Edits to an antibody Fv against acyl carrier protein

The target was acyl carrier protein from Flavobacteriaceae.

Target sequence: MEESIIKHIEQELANEEIEDGLELTDDLLGSGILDSLGMMKLISFIEEAYSIQVAPEEMVIENFMTVESICKYINSKV

Starting Fv: VH: EVQLVQSGAEVKKPGESLKISCKASGYSIADLALGWVRQMPGKGLEWMGIIDLKDSFTRYSPSFQGQVTISADKSISTAYLQWSSLKASDTAMYYCARVYRKSIYFDYWGQGTLVTVSS VL: DIQMTQSPSSLSASVGDRVTITCQASQDISYYLNWYQQKPGKAPKLLIYDADSLETGVPSRFSGSGSGTDFTLTISSLQPEDIATYYCQQHRVGYPITFGQGTKVEIK

Predicted starting complex, target first:
């Protein structure tokens, strides 16, 4: 799960090449790894890849700030 | 430098289909993303959704999910807003606007398309 | 969803007056707030992005400030061409984009 999400961010979504690899605790938006449109695309990728629907009330920064929080959120939906 | 030209006003009856367009010109279109915004008569602005013409990525406002279809034809730099069955409550002005990718703001706006749905 | 509440809903002021419009978010939106001007019969126009950045070609009498939940659009000296409705818009990632209900500005 973590590896798949990291690979997608690094290969498809990131603004700039990530030289040392993405860490699970990197703040995706606050660090500039993703822009706002990139975060929208990440959320849509997660919904498709893991067959979940993020409800409006679940669209909070705590769920999507880091790869770690995203994986924790996804696991809570299974 | 981006210019957005929308299709003309529409007068329709409930139950009819409709597809309105927004054509972009000028500036580089390779990274063009467009949003659709509704303004009901005498009311404020409502975000409907966004499309990235680069890859056809779309995201809808929850209020409009399943109510409209947003699509694009990249080859002619055009986005579309489409209804399969119009309701009288769809009567509004519809704007397209360019989305700045790094920060979601709408810096260039089309002239609007007035859609009137009445029996 | 993040509700955006503008105050006042309308105001009337004289040419040359300092005009202040506020926008309050129901949750912390950091600096992810934009301001738009819509003149009667016209499409909206971007004035301020990301709380305080002036869009190109916008007169310097317009300024924005604030962060978190409380934001302000200021017109330092109101002009006749500033008759419009002003909207704030948040774009905090993870939330649907929302606009304030608008503030109508008129000349006395």
């Amino acid at each position: 799960m973590e590896e798949s999400i990291i690979k997608h961010i690094e290969q498809e979504l990131a603004n700039e090449e990530i030289e040392d690899g993405l860490e699970l605790t990197d703040d995706l938006l606050g660090s500039g790894i993703l822009d706002s449109l990139g975060m929208m695309k990440l959320i849509s990728f997660i919904e498709e890849a893991y067959s979940i629907q993020v409800a409006p009330e679940e669209m909070v920064i705590e769920n999507f700030m880091t790869v770690e929080s995203i994986c924790k959120y996804i696991n809570s939906k299974v | 430098e981006v210019q957005l030209v929308q299709s003309g006003a529409e007068v329709k009856k409930p139950g009819e289909s409709l597809k309105i367009s927004c054509k972009a010109s000028g500036y580089s279109i390779a990274d063009l993303a467009l949003g659709w915004v509704r303004q009901m008569p005498g009311k404020g602005l409502e975000w409907m959704g966004i499309i990235d013409l680069k890859d056809s990525f779309t995201r809808y406002s929850p209020s409009f999910q399943g109510q409209v279809t947003i699509s694009a034809d990249k080859s002619i730099s055009t986005a579309y807003l489409q209804w399969s069955s119009l309701k009288a409550s769809d009567t509004a002005m519809y704007y397209c606007a360019r989305v700045y990718r790094k920060s979601i703001y709408f810096d260039y706006w089309g002239q609007g398309t007035l859609v009137t749905v009445s029996s | 969803d993040i509700q955006m509440t503008q105050s006042p809903s309308s105001l009337s002021a004289s040419v040359g007056d300092r005009v202040t419009i506020t926008c309050q978010a129901s949750q912390d939106i950091s600096y992810y707030l934009n301001w738009y001007q819509q003149k009667p019969g016209k499409a909206p126009k971007l004035l301020i992005y990301d709380a305080d950045s002036l869009e190109t070609g916008v007169p310097s009498r317009f300024s924005g400030s604030g962060s978190g939940t409380d934001f302000t659009l200021t017109i330092s000296s109101l002009q006749p061409e500033d008759i419009a409705t002003y909207y704030c818009q948040q774009h905090r990632v993870g939330y649907p984009i929302t606009f304030g209900q608008g503030t109508k500005v008129e000349i006395k």

All structures and outcomes here were predicted, and none rests on a binding measurement.

The first mutant carried threonine in place of HC Ala30 (HC and LC are the binder's heavy and light chains, each numbered sequentially). It ranked about level with the starting design, which remained the current lead. Neither side chain made lasting contact with the target from this CDR-H1 position.

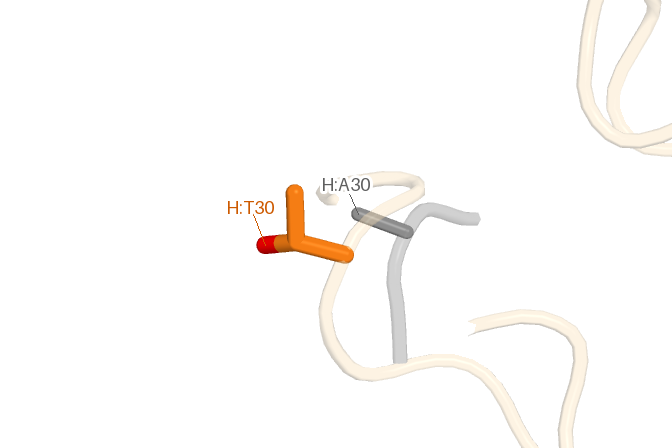
Threonine in place of HC Ala30, with old side chains gray, new ones orange and target residues blue, though none is near enough to appear here. Each close-up shows one of several predicted models, with close polar atoms joined by dashes; the text follows the consensus of the predictions, so the two can differ.

Serine in place of HC Phe57, with leucine in place of HC Arg101, came out far behind in the prediction. The CDR-H2 phenylalanine had lain against target Leu37, Met40, Lys41 and Ser44, and the CDR-H3 arginine against Leu37. The mutant could not be placed reliably on the target. Losing the broad ring was a plausible cause, but the edits were not separated.

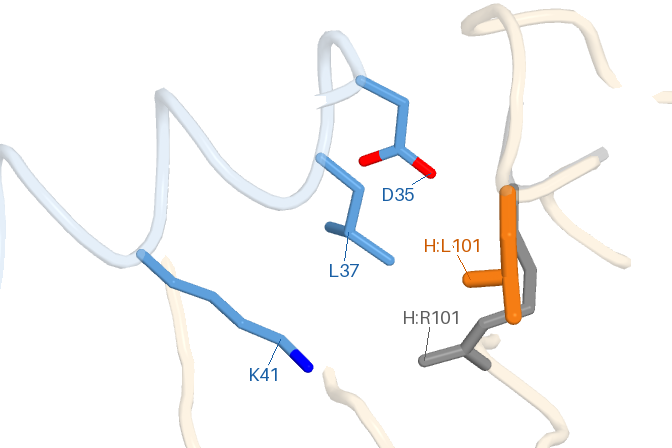
Leucine in place of HC Arg101, with target Asp35, Leu37 and Lys41.

With leucine in place of LC Tyr95, the design ranked better and became the current lead. Both residues touched target Met59 from CDR-L3, so the contacts alone did not explain the gain. A smaller, wholly nonpolar side chain may have fitted more comfortably beside the methionine.

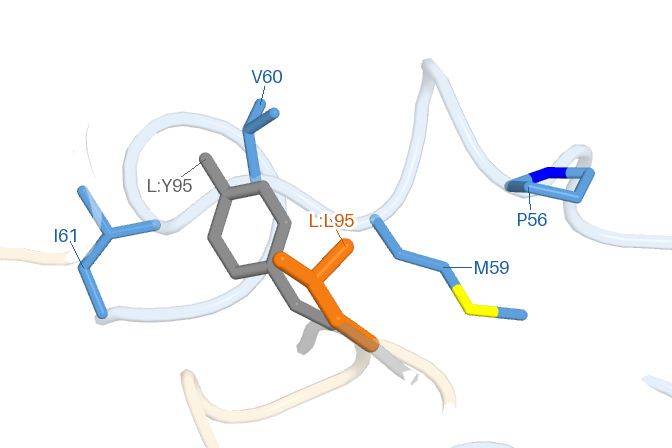
Leucine in place of LC Tyr95, with target Pro56, Met59, Val60 and Ile61.

The next mutant had arginine in place of both HC Ser103 and LC Ser30, and it ranked far worse. The HC serine had only grazed target Ser36, and the LC serine had no regular partner. No dependable complex emerged, leaving it unclear whether bulk or positive charge was responsible.

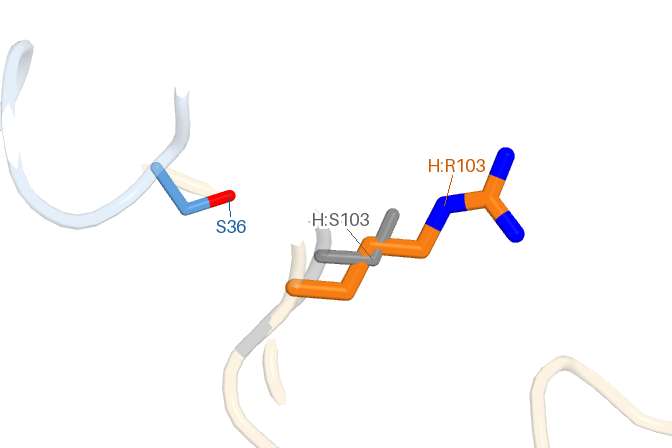
Arginine in place of HC Ser103, with target Ser36.

Tyrosine in place of HC Phe57 and aspartate in place of HC Arg101 together came out behind. Tyrosine kept the ring's contacts and added hydrogen bonds to target Ser44 and the Met40 backbone. In the current lead, the arginine had touched target Leu37 and formed a salt bridge with Asp35 and a backbone hydrogen bond with Ser36. Aspartate lost these and put a negative charge near Asp35, which may have outweighed the new bonds.

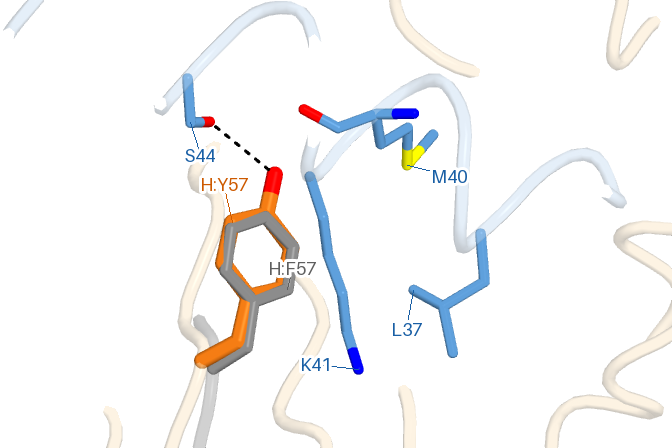
Tyrosine in place of HC Phe57, with target Leu37, Met40, Lys41 and Ser44.

Phenylalanine in place of HC Arg101, with glycine in place of LC Arg92, came out far ahead in the prediction. Both edits joined LC Leu95 in the current lead. Phenylalanine gave up the salt bridge but still covered target Leu37, without holding a positive charge near Lys41. Glycine dropped a contact with target Ile61, while LC Ile2 and Gln27 reached target Pro56 and Val60, respectively. Less favorably, HC Phe57 left Leu37, and LC Asp28 approached the like-charged target Glu62. Relief of repulsion at Lys41 and a closer LC fit could both have contributed.

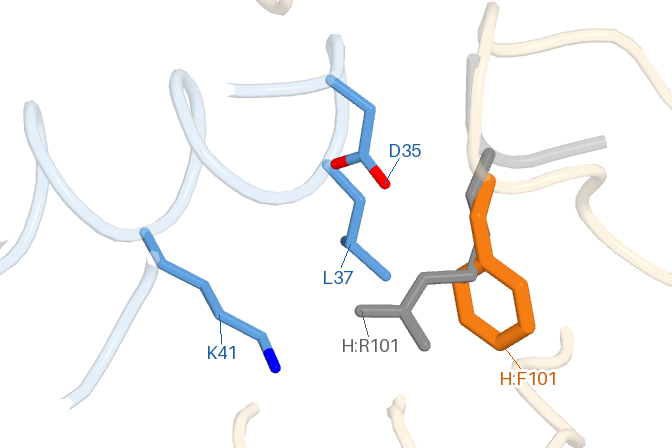
Phenylalanine in place of HC Arg101, with target Asp35, Leu37 and Lys41.

A mutant with asparagine in place of HC Ile50 and phenylalanine in place of LC Gly94 ranked far worse. Asparagine lost the isoleucine's contact with target Met40. Where glycine had only brushed the target, the new ring met Met39, Ile43, Met59, Val60, Ile61 and Phe64. However, the binder shifted, and HC Arg59 lost its hydrogen bond to target Ser44 and its salt bridge to Glu47. The added packing apparently could not repay these losses.

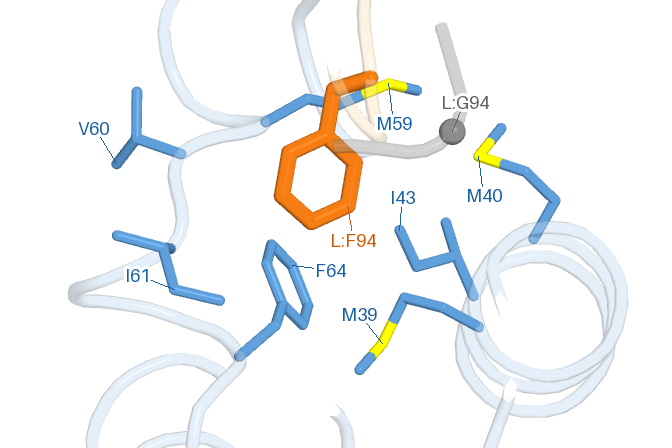
Phenylalanine in place of LC Gly94, with the old binder overlaid on the new pose near target Met39, Ile43 and Phe64.

Lysine in place of HC Phe101 put the design behind the current lead. The ring's packing against target Leu37 gave way to a glancing contact with Asp35, with no salt bridge. This single edit suggested that covering the leucine mattered more than offering a charge to the aspartate.

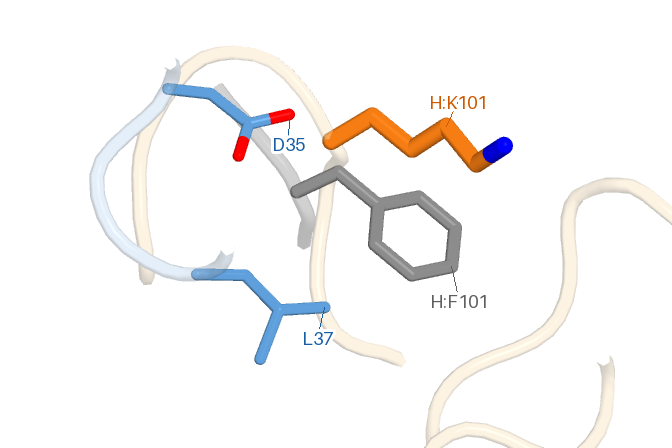
Lysine in place of HC Phe101, with target Asp35 and Leu37.

Next came serine in place of HC Asp52 and tyrosine in place of LC Leu95, a pair that ranked far worse. Serine abandoned the salt bridge to target Lys41. In the current lead, the leucine touched target Met40, Ile43 and Met59, whereas tyrosine kept only Met59. Either loss could have mattered.

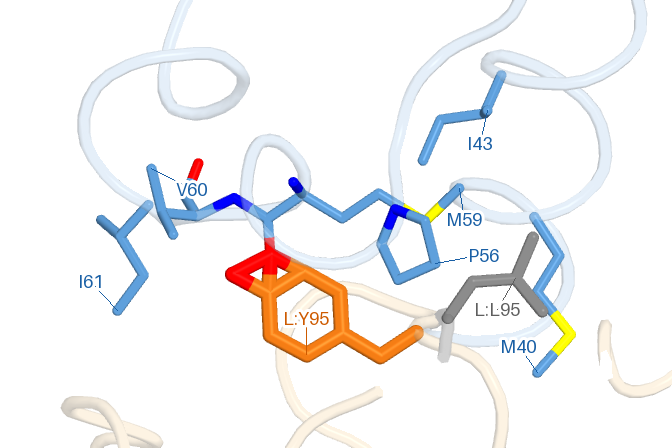
Tyrosine in place of LC Leu95, near target Met40, Ile43 and Met59.

Aspartate in place of LC Leu95, made alone, came out far behind. It too kept only target Met59, and HC Ile50 and Phe101 also lost their hydrophobic contacts. A carboxylate is costly to strip of water, and this nonpolar patch probably offered little in return.

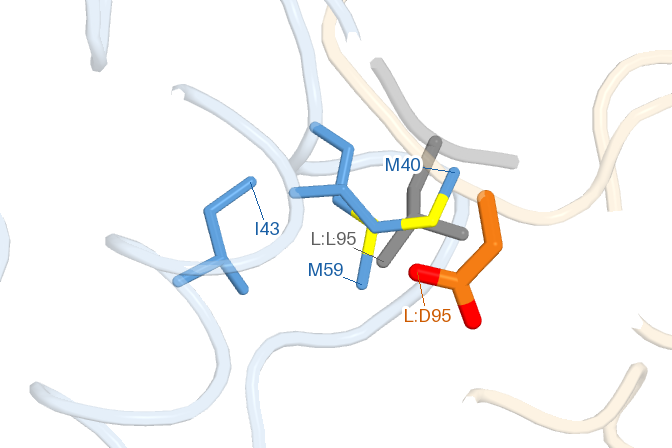
Aspartate in place of LC Leu95, with target Met40, Ile43 and Met59.

With arginine in place of HC Phe101 and tyrosine in place of LC Leu95, the design ranked worse. Arginine made a backbone hydrogen bond with target Leu37 but returned a positive charge to the vicinity of Lys41, and tyrosine again missed Met40 and Ile43. LC Gly92, the only change left from the start, was thus not enough to match the current lead.

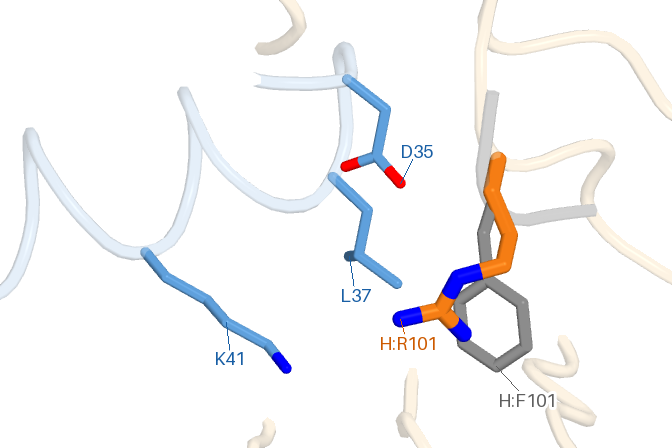
Arginine in place of HC Phe101, with target Asp35, Leu37 and Lys41.

Isoleucine in place of LC Gly94, combined with methionine in place of LC Leu95, fell far behind in the prediction. Isoleucine reached target Met39, Ile43, Met59 and Phe64, but methionine lacked the leucine's contact with Ile43, and HC Arg59 no longer rested on target Met40. Bulk at LC position 94 may have disturbed the surrounding fit.

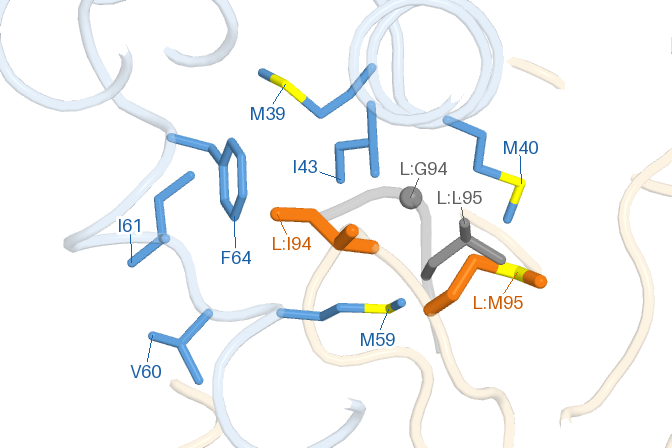
Isoleucine in place of LC Gly94 and methionine in place of LC Leu95, near target Met39, Met40, Ile43 and Met59.

The mutant bearing glutamate in place of HC Asp52 and glycine in place of HC Phe57 ranked far worse. Both original residues had engaged target Lys41, and without them the modelled placement was uncertain. Glutamate preserved the charge, so the missing ring seemed the likelier cause, although the longer acid might also have fitted poorly.

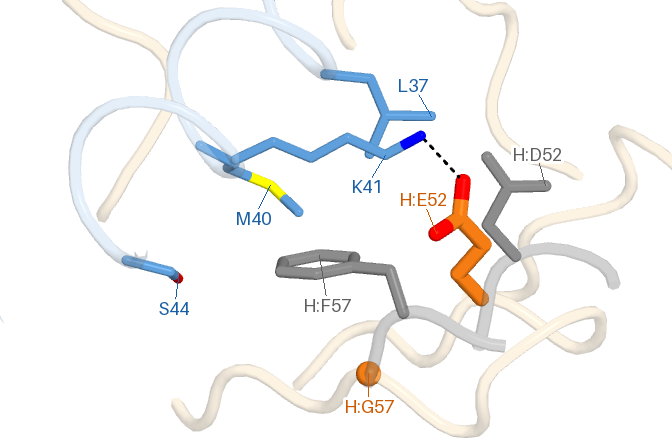
Glutamate in place of HC Asp52 and glycine in place of HC Phe57, with target Leu37, Met40, Lys41 and Ser44.

Serine in place of LC Gly94 came out behind. It settled against target Ser36, Met39 and Met40, but LC Ile2 lost target Pro56 and LC Gln27 lost target Val60. Even a small side chain carried a cost, perhaps because the loop needed glycine's compactness or backbone freedom.

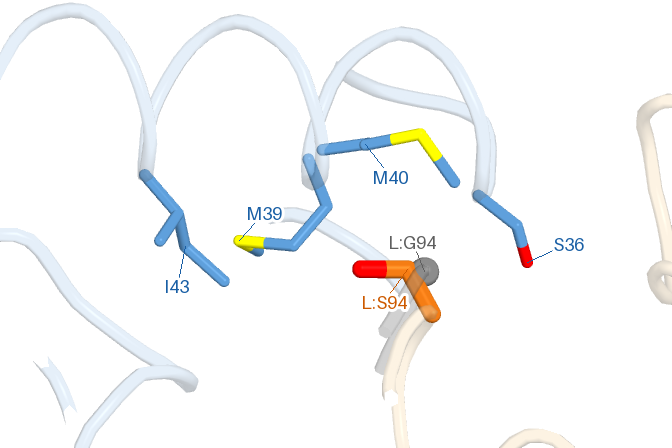
Serine in place of LC Gly94, with target Ser36, Met39, Met40 and Ile43.

With valine in place of HC Lys102, the design ranked far worse. The backbone hydrogen bond to target Ser36 survived, so the local contacts did not explain the drop. HC Ile50 lost target Met40, and the same two LC contacts disappeared, possibly because the branched valine altered how CDR-H3 sat.

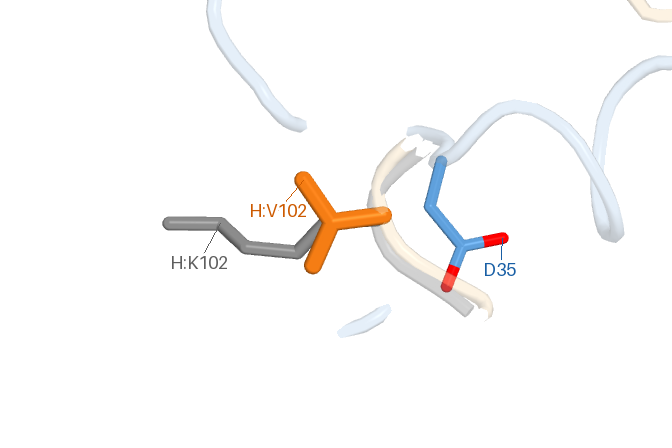
Valine in place of HC Lys102, with target Asp35.

The best design overall carried phenylalanine in place of HC Arg101, glycine in place of LC Arg92 and leucine in place of LC Tyr95. It ranked far better than the start, with moderate confidence in its predicted interface.

Final Fv: VH: EVQLVQSGAEVKKPGESLKISCKASGYSIADLALGWVRQMPGKGLEWMGIIDLKDSFTRYSPSFQGQVTISADKSISTAYLQWSSLKASDTAMYYCARVYFKSIYFDYWGQGTLVTVSS VL: DIQMTQSPSSLSASVGDRVTITCQASQDISYYLNWYQQKPGKAPKLLIYDADSLETGVPSRFSGSGSGTDFTLTISSLQPEDIATYYCQQHGVGLPITFGQGTKVEIK

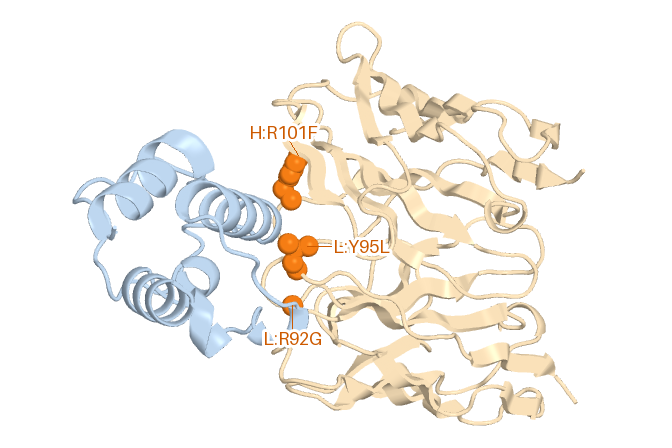
The final complex, with the target pale blue, the binder pale orange and side chains that differ from the start as orange spheres.

Against this target, the predictions favored nonpolar packing supported by matched charges. The packing came from phenylalanine at HC 101 against target Leu37, an aromatic ring at HC 57 over Met40, Lys41 and Ser44, and leucine at LC 95 against Met40, Ile43 and Met59. HC Ile50, HC Ile104 and LC Val93 extended this surface. HC Asp52 and Asp55 paired with target Lys41, and HC Arg59 with target Glu47, although none was tested alone.

The predictions also favored glycine at LC 94, lysine at HC 102 and, as part of a double edit, glycine at LC 92. They disfavored charge at HC 101, aspartate or tyrosine at LC 95, and mutants lacking the HC 57 ring. Larger residues at LC 94 touched more of the target, yet each came with lost contacts elsewhere and a worse rank.